How can a binder hold a surface where greasy side chains lie close to charges of both signs? Nonpolar groups gain from being covered, while charged groups need water or a suitable partner. That is the problem posed by this site on a DUF5615 domain-containing protein from Alphaproteobacteria, and the binder is a nanobody. The structures and binding effects described here may be plausible, but all are computed and none is measured.

The target sequence: MRFVVDANLPPDIADWLRSRGHDAVAVRDLGLRESPDGPIWDAALARGAVVITKDADFAMWALSRDPAPRIVWLRTGNLRRRAQLEHLDKVWLSVLNRLANDAPIVEVW

The starting nanobody: QVQLVESGGGLVQAGGSLRLSCGASGTGVRIIITGWYRQASGKQRELVASITDGGRTYYADSVKGRFTISRDNAKNTVYLQMNSLKPEDTAVYYCKALIYSGGRTGLYWGQGTQVTVSS

The predicted pose of the binder on its target:
Amino acid sequence: MRFVVDANLPPDIADWLRSRGHDAVAVRDLGLRESPDGPIWDAALARGAVVITKDADFAMWALSRDPAPRIVWLRTGNLRRRAQLEHLDKVWLSVLNRLANDAPIVEVW
Amino acid sequence: QVQLVESGGGLVQAGGSLRLSCGASGTGVRIIITGWYRQASGKQRELVASITDGGRTYYADSVKGRFTISRDNAKNTVYLQMNSLKPEDTAVYYCKALIYSGGRTGLYWGQGTQVTVSS
């Protein structure tokens, strides 16, 4: 599955996703490190990628825009990099299952 | 089964106020994000305001300062307070929500409520 990892998340998430066999890129690898959210959104659509973000604005846009990429919305607060990856590892099969069932937004708490 | 129901529409004079409600029915349902949309006759449906269950809001420029979106998570209800209404606010108002129910999330539309603002 293809993912774009938003700039305000640790780029280690993209590495972790690749270790799981996914095609994942961090925003910086697309040359969008300091870009507004609009270009990140458009890049995800062009790549057929799911956006992983903490930003409520992406989730709100997914409600209001068509077409929209699917969103994984991290609502865990400010976790350290290691704790964030450990939490994703715990819930990852559930996240993948919901994405496979065409959930437009998957929350991670 | 999950249903969204709008209420609170009606006829009001310019300068008046209305409060729209959007309620989600069903056991174990949780509204995550709600948007209020409107569609005037012969026009495309447009987003007016939206809110997350955490209170993050968005307003279209045409309604900023006049409309307030709010939520009551315990009641699974979202409100749109519409003040200083103008004839150009006349439209059918729809709510759309992302709702969690039974281990799944889905997008739901209400059936719409008419708002008519007379001069």
């Amino acid at each position: 599955m293809r993912f774009v990892v938003d700039a305000n998340l640790p780029p280690d998430i993209a590495d972790w996703l690749r270790s799981r066999g996914h095609d994942a890129v961090a925003v910086r690898d697309l040359g969008l490190r300091e870009s507004p959210d609009g270009p990140i959104w458009d890049a995800a659509l062009a790549r057929g990628a799911v956006v992983i973000t903490k930003d409520a604005d992406f989730a709100m846009w997914a409600l209001s825009r068509d077409p929209a990429p699917r969103i994984v919305w991290l609502r865990t607060g400010n976790l350290r990099r290691r704790a964030q990856l450990e939490h994703l590892d715990k819930v990852w099969l559930s996240v993948l299952n919901r994405l496979a069932n065409d959930a437009p937004i998957v929350e991670v708490w | 089964q999950v249903q969204l129901v709008e209420s609170g529409g009606g006829l009001v004079q310019a300068g008046g106020s209305l409060r729209l409600s959007c309620g989600a029915s069903g056991t174990g349902v949780r509204i995550i994000i709600t948007g209020w949309y409107r569609q005037a006759s012969g026009k495309q449906r447009e987003l007016v305001a939206s809110i997350t269950d955490g209170g993050r809001t968005y307003y279209a420029d045409s309604v900023k300062g006049r409309f307030t979106i709010s939520r009551d998570n315990a009641k699974n209800t979202v409100y749109l307070q519409m003040n200083s209404l103008k004839p150009e606010d006349t439209a059918v108002y729809y709510c759309k929500a992302l709702i969690y129910s039974g281990g799944r999330t889905g997008l739901y539309w209400g059936q719409g409520t008419q708002v008519t603002v007379s001069s």

Residues are numbered sequentially along each chain, not by an antibody scheme. Each round mutates the template, meaning the best design so far, and is compared with it. Mutations are always in the binder.

What happens when Tyr100, in CDR3, is changed to Glu?

Predicted affinity rises. The tyrosine has no lasting contact with the target, whereas the glutamate forms a salt bridge with target Arg98. That pairing seems to outweigh both the nearby negative charge of target Glu107 and the loss of a hydrogen bond from binder Thr105 to the backbone of target Ile105. Glu100 joins the template.

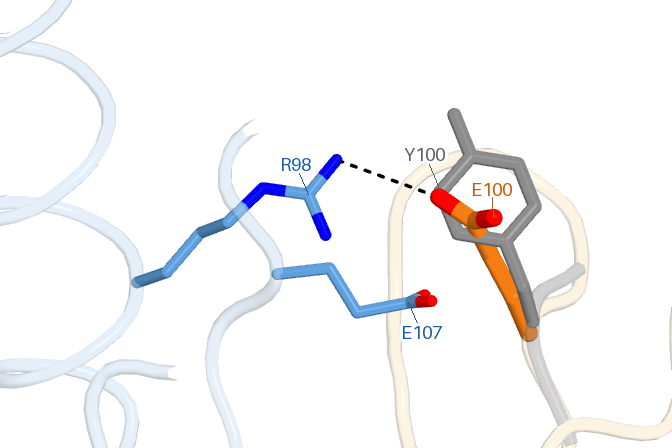
Tyr100 to Glu near target Arg98 and Glu107, with the old side chain in gray, the new one in orange and target residues in blue. Each close-up shows one of several predicted models, with close polar atoms joined by dashes; the text goes by what most predictions agree on, which may be fewer bonds.

How does the design respond to Ile33 to Leu, in CDR1?

The calculation disfavors it. The isoleucine nestles against target Ala59, Met60, Leu63 and Trp73, and the leucine keeps all but Met60. Elsewhere, binder Leu47 meets target Ser64 and binder Arg56 leaves target Ala56. Both isomers are nonpolar, so their different branching probably alters the fit in this template, which stays as it is.

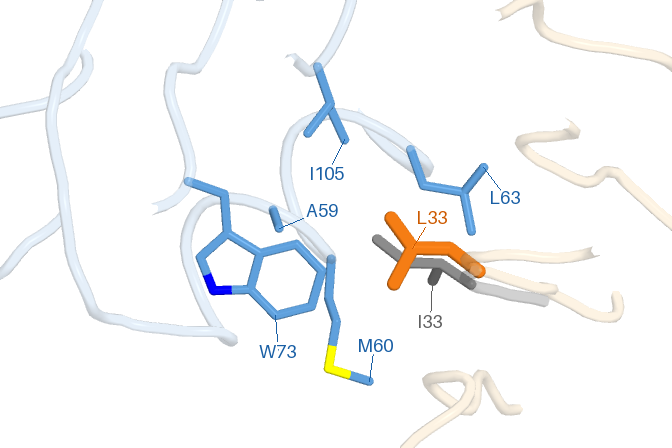
Ile33 to Leu among target Ala59, Met60, Leu63 and Trp73.

What if Ile33 to Leu comes with Ile31 to Val, also in CDR1?

The pair is predicted to diminish binding. Neither residue at position 31 engages the target steadily, and Leu33 now lets go of target Leu63 as well as Met60, keeping Ala59 and Trp73. The shifts at binder Leu47 and Arg56 recur. Thinner nonpolar contact may be the cost, and neither mutation is kept.

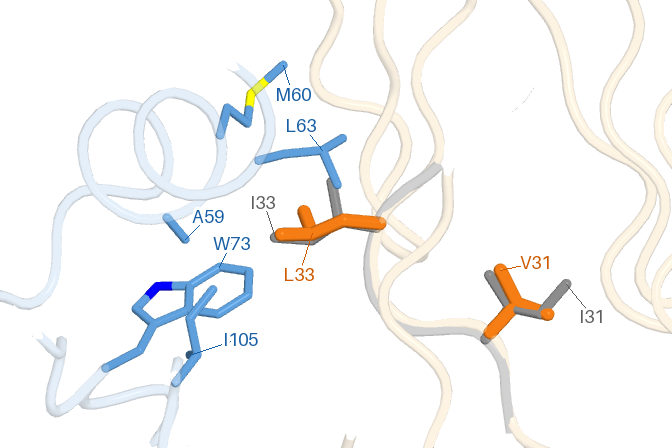
Ile33 to Leu and Ile31 to Val, with target Ala59, Met60, Leu63 and Trp73.

What does Thr52 to Leu do in CDR2?

Predicted affinity falls sharply. Like the threonine, the leucine rests against target Met60 and Trp73, but binder Arg56 loses its contact with target Ala56 and Met60. A larger nonpolar group looks suited to this spot, yet in these surroundings it may displace a useful neighbor. The template retains Thr52.

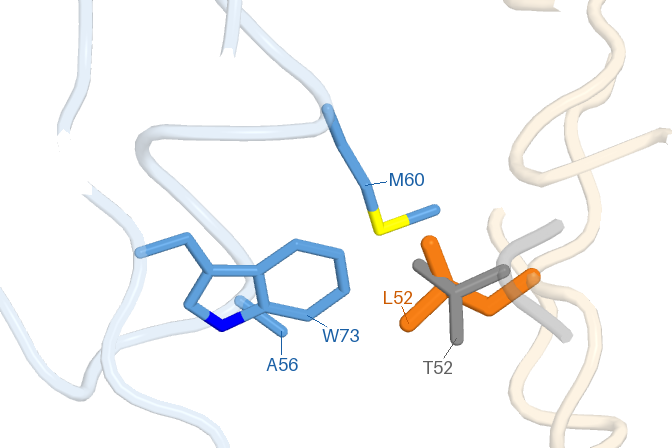
Thr52 to Leu beside target Ala56, Met60 and Trp73.

How does Ile33 to Leu fare alongside Tyr58 to His, in CDR2?

This combination is disfavored by the calculation. Leu33 again gives up target Met60 while holding Ala59, Leu63 and Trp73, and position 58 only grazes Met60 with either ring. The outcome resembles that of Leu33 alone, and the pair is set aside.

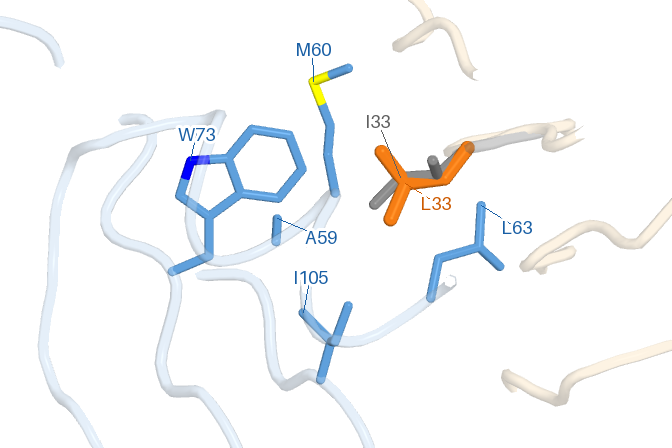
Ile33 to Leu, from the round with Tyr58 to His, facing target Ala59, Met60, Leu63 and Trp73.

And Ile32 to Leu, in CDR1?

It is predicted to diminish binding greatly. Ile32 lies against target Glu107, but with leucine the nanobody can no longer be placed reliably, so there are no new contacts to read. Isoleucine branches next to the backbone, and that shape may matter for the fit or for the loop's conformation. Ile32 stays.

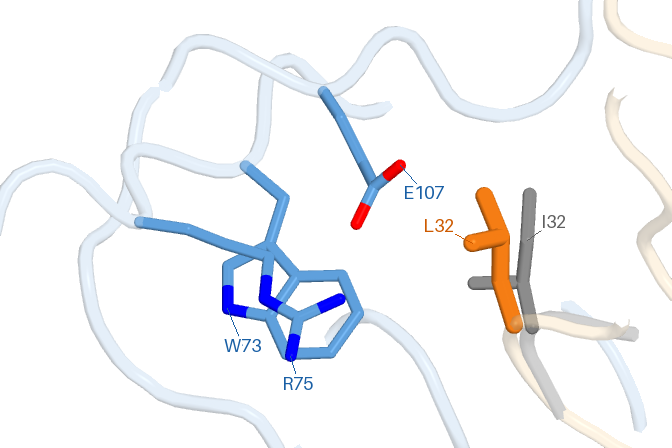
Ile32 to Leu near target Trp73, Arg75 and Glu107.

What comes of Ile51 to Tyr in CDR2 together with Lys96 to Arg in CDR3?

Predicted affinity falls steeply. In the template, Ile51 only brushes target Met60, while Lys96 lies along target Leu63 and hydrogen bonds to its backbone. The variant has no dependable modelled position. Both replacements are bulkier, but their effects cannot be separated, and both are dropped.

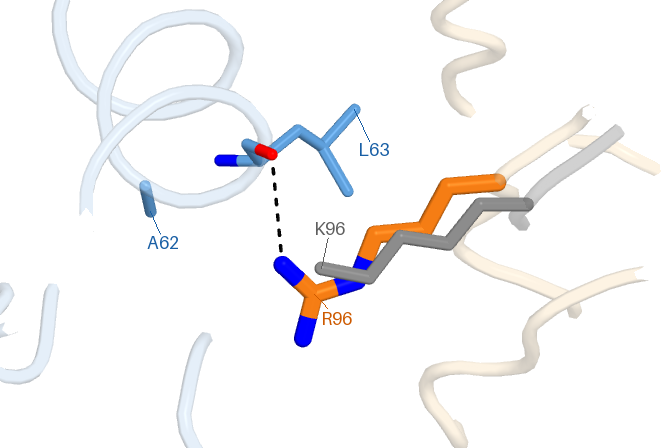
Lys96 to Arg by target Ala62 and Leu63.

What about Ser50 to Phe in CDR2 with Leu107 to Ile in CDR3?

The calculation strongly disfavors them. Ser50 sits at the fringe of target Met60 and Leu107 leans on target Pro104, but after the change the binding geometry is uncertain. A large ring may not fit where serine was, or the rebranched residue 107 may be responsible. Neither is adopted.

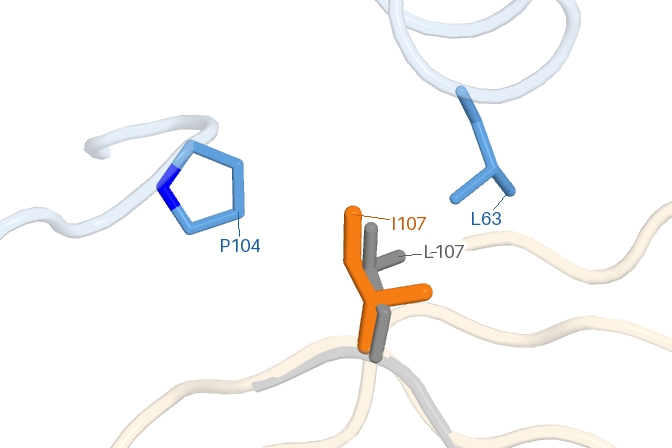
Leu107 to Ile near target Leu63 and Pro104.

What follows from Arg30 to Pro in CDR1, plus Ser50 to Asp, Asp53 to His and Thr57 to Ile in CDR2?

Predicted affinity falls a long way, and no trustworthy arrangement emerges. In the template, Arg30 pairs with target Glu107 and Asp53 with target Arg75, each also lying near a like charge, while Ser50 and Thr57 skim target Met60. Removing both salt bridges is a plausible cause, though no single mutation can be blamed. The set is discarded.

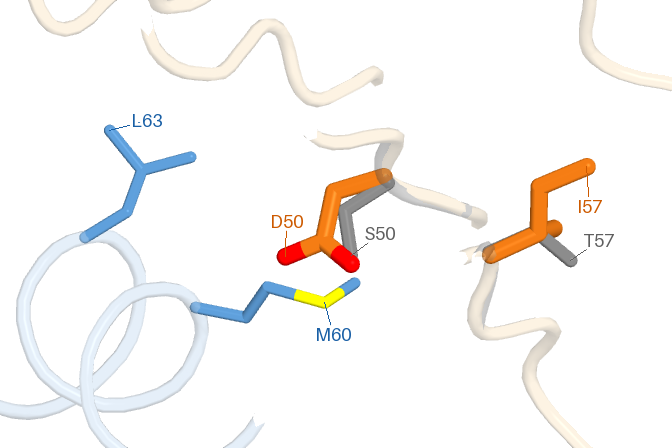
Ser50 to Asp and Thr57 to Ile, laid onto the earlier design's pose near target Met60 and Leu63.

What is the effect of Ile32 to Glu?

This mutation is predicted to diminish binding severely. It puts an acid where a hydrocarbon rested on target Glu107, and the model cannot settle the complex. Repulsion could contribute, but uncharged leucine fares similarly, so losing isoleucine's shape is the more general explanation. The template is unchanged.

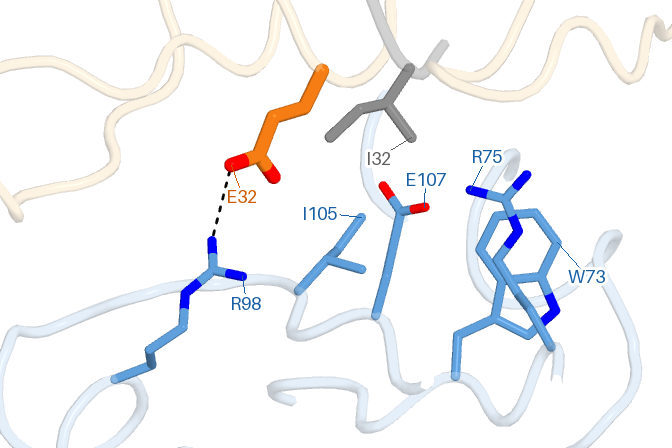
Ile32 to Glu with target Trp73, Arg75, Arg98 and Glu107.

How about Ile32 to Arg and Thr34 to Val in CDR1, Tyr58 to Val in CDR2 and Leu98 to Pro in CDR3?

The group is heavily disfavored by the calculation, and its placement is unreliable. It replaces Ile32 against target Glu107 and Leu98 against target Pro104 and Ile105, along with the glancing contacts of Thr34 with target Leu63 and Tyr58 with target Met60. Arginine could in principle pair with Glu107, but these simultaneous changes leave that idea untested. None is kept.

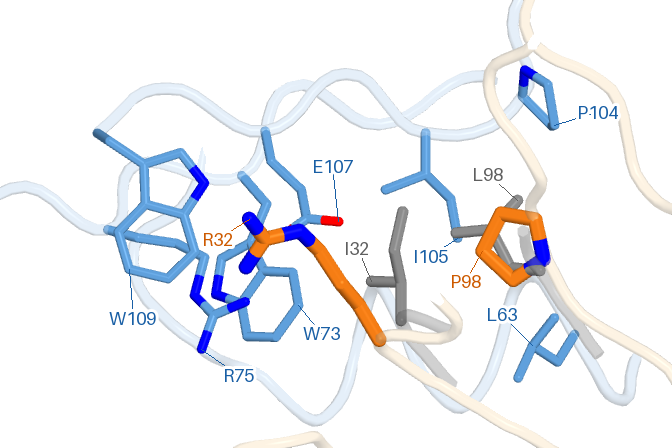
Ile32 to Arg and Leu98 to Pro, with target Trp73, Arg75, Pro104, Ile105 and Glu107.

What happens with Ile31 to Val and Leu107 to Tyr?

Together they are predicted to boost binding. Position 31 still has no steady partner. Tyr107 keeps the leucine's contact with target Pro104, extends to target Leu63, and hydrogen bonds to the backbone of target Ala62 and Leu63. A ring with a polar tip suits nonpolar surface edged by exposed backbone, making tyrosine the likelier contributor, although it is not tested alone. Both mutations enter the template.

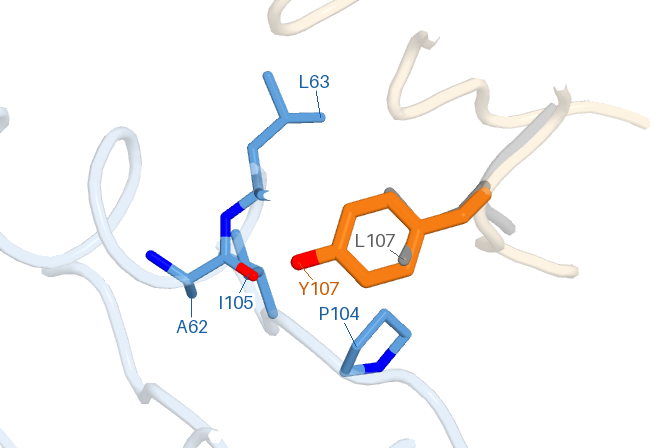
Leu107 to Tyr beside target Ala62, Leu63 and Pro104.

What does the new template make of Ile33 to Asp?

Predicted affinity falls drastically. Here Ile33 covers target Ala59, Met60 and Leu63, and with aspartate no credible complex is found. Burying a carboxylate among these side chains would strip away its water without offering a countercharge, which probably explains the result. Ile33 remains.

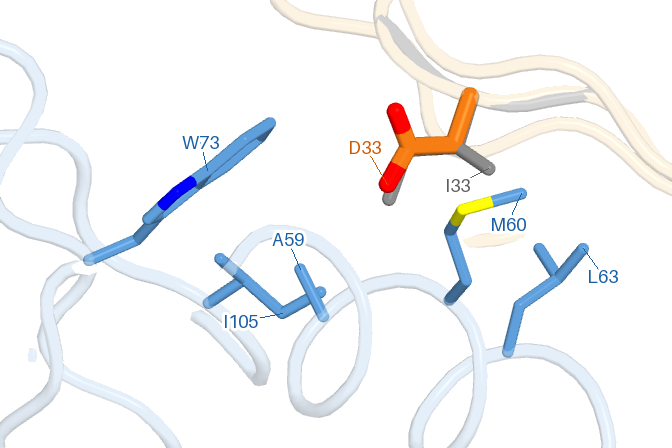
Ile33 to Asp, laid onto the earlier design's pose among target Ala59, Met60 and Leu63.

And Gly28 to Ser, in CDR1?

Predicted affinity is essentially unchanged. Neither residue makes steady contact with the target, so the added hydroxyl appears to have little to gain or disturb. The template keeps its glycine.

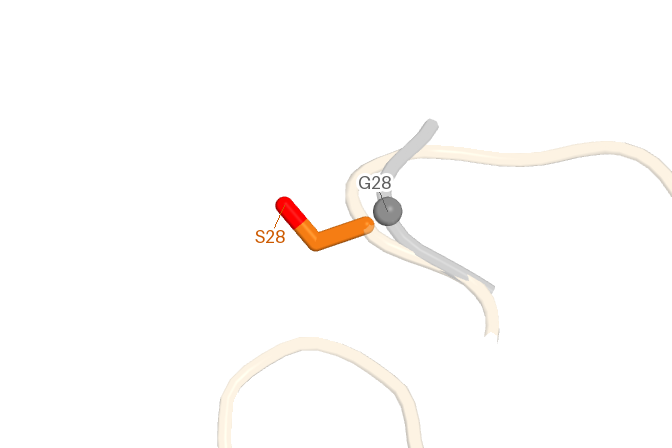
Gly28 to Ser, with no target residue close enough to be drawn.

What results from Arg56 to Leu, Tyr58 to Gly, Leu98 to Ala and Tyr107 to Phe?

They are predicted to diminish binding substantially. Leu56 stays on target Met60 but cannot keep arginine's salt bridge to target Asp57, and position 58 remains marginal. Ala98 only skims target Leu63 and Ile105, where leucine sat against Pro104 and Ile105. Phe107 contacts target Ala62, Leu63 and Pro104 but lacks the hydroxyl for backbone hydrogen bonds. These losses together seem to outweigh a new contact between binder Thr105 and target Pro104, and the set is rejected.

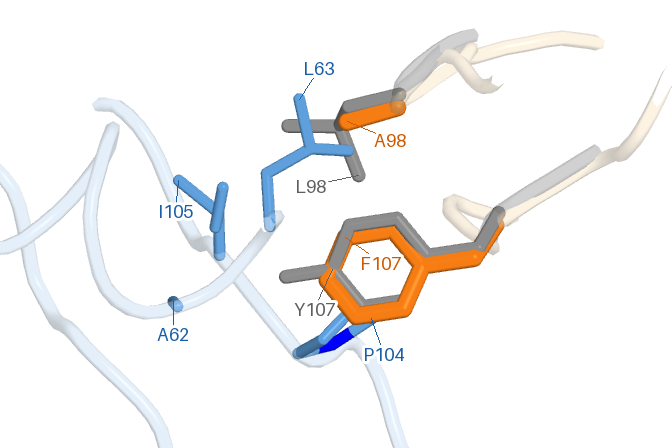
Tyr107 to Phe and Leu98 to Ala, with target Ala62, Leu63, Pro104 and Ile105.

What if Arg56 to Leu comes with Arg30 to Tyr and Gly35 to Val in CDR1, and Lys96 to Tyr?

The calculation disfavors this by a wide margin and leaves the binding position in doubt. Gone are the charges that paired Arg30 with target Glu107 and Arg56 with target Asp57, and the lysine that bonded to the backbone of target Leu63. Valine also adds bulk where Gly35 just reached Leu63. Any of these could matter, and none goes forward.

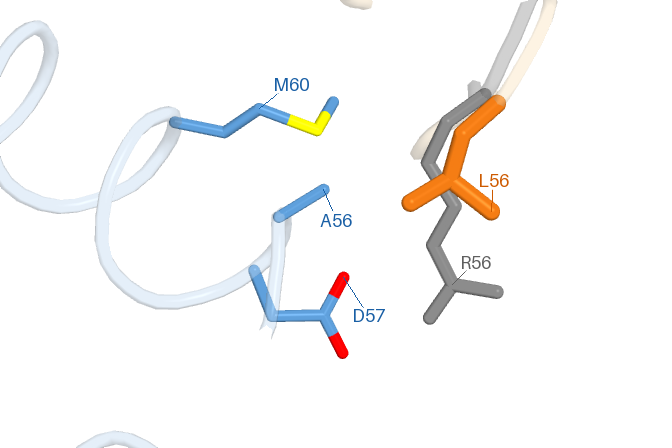
Arg56 to Leu near target Ala56, Asp57 and Met60.

How do Ile33 to Leu and Tyr58 to His behave in the present template?

Predicted affinity holds about level. Leu33 keeps target Ala59 and Leu63 but loses Met60, which position 58 still only brushes. The same pair was disfavored before Val31 and Tyr107 arrived, so its cost seems to depend on context, in a way these contacts do not explain. The template stands.

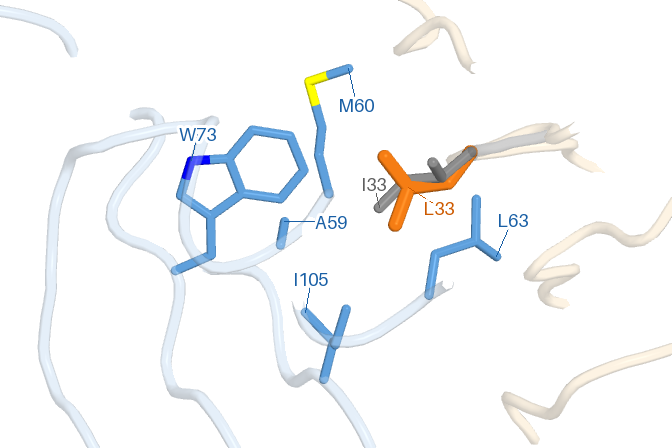
Ile33 to Leu, from the round repeating Tyr58 to His, with target Ala59, Met60 and Leu63.

What about Gly28 to Ser, Ile33 to Leu, Thr52 to Leu and Tyr58 to His together?

Predicted affinity rises. Leu33 now holds target Met60 and Leu63, giving up Ala59, and Leu52 keeps the threonine's partners, target Met60 and Trp73. Ser28 stays out of steady contact and His58 stays peripheral. In the framework, binder Tyr37 and Leu47 close in on target Leu63, while Tyr37 leaves target Ser64 and binder Lys96 loses its hold on Leu63, hydrogen bond included.

Unlike the round with Leu52 alone, binder Arg56 stays on target Met60. The nonpolar side chains may be settling into a different joint fit, so no single mutation earns the credit. All are carried forward.

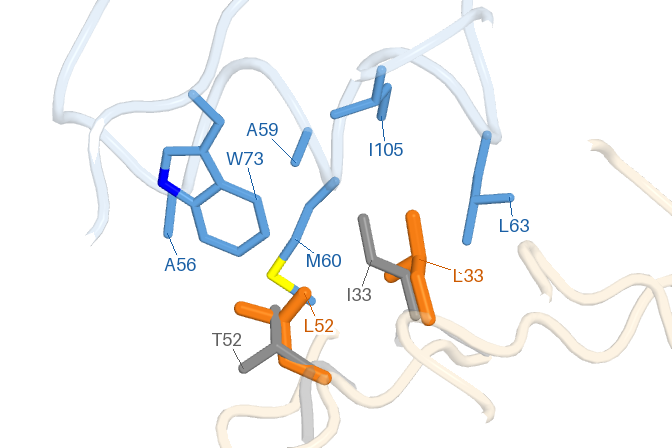
Ile33 to Leu and Thr52 to Leu, with target Ala59, Met60, Leu63 and Trp73.

This variant is the best overall, with a confidently modelled interface and predicted binding far better than at the start. It carries Ser28, Val31, Leu33, Leu52, His58, Glu100 and Tyr107.

Its sequence: QVQLVESGGGLVQAGGSLRLSCGASGTSVRVILTGWYRQASGKQRELVASILDGGRTHYADSVKGRFTISRDNAKNTVYLQMNSLKPEDTAVYYCKALIESGGRTGYYWGQGTQVTVSS

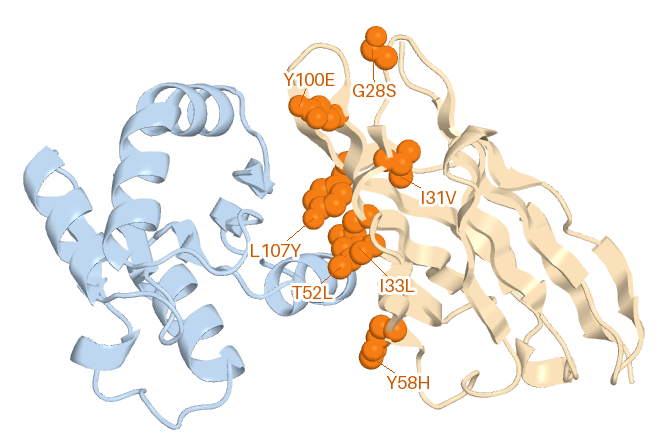
The whole final complex, with the target in pale blue, the binder in pale orange and side chains that differ from the start as orange spheres.

What, then, does this target want from a binder?

The predictions favor nonpolar cover for target Met60, Leu63 and Trp73, supplied by binder Leu33 and Leu52 with framework Tyr37 and Leu47. Tyr37 also hydrogen bonds to the backbone of Leu63. Binder Leu98 and Tyr107 cover target Pro104, with Leu98 reaching target Ile105 too. The backbone hydrogen bonds first seen for Tyr107 are absent from the final model, so they may be dispensable. At binder position 32, isoleucine is preferred to every replacement tried.

Around this core, the favored designs match charges: binder Arg30 with target Glu107, Asp53 with target Arg75, Arg56 with target Asp57, and Glu100 with target Arg98. Only the last pairing is tested by a lone mutation.

The calculations argue against an acid at binder position 32 or 33, and against sets of mutations that strip away salt bridges or remove Leu98. Leucines at 33 and 52 are each disfavored alone in an earlier template and favored only in combination with other changes, so their shapes are best judged together with their neighbors.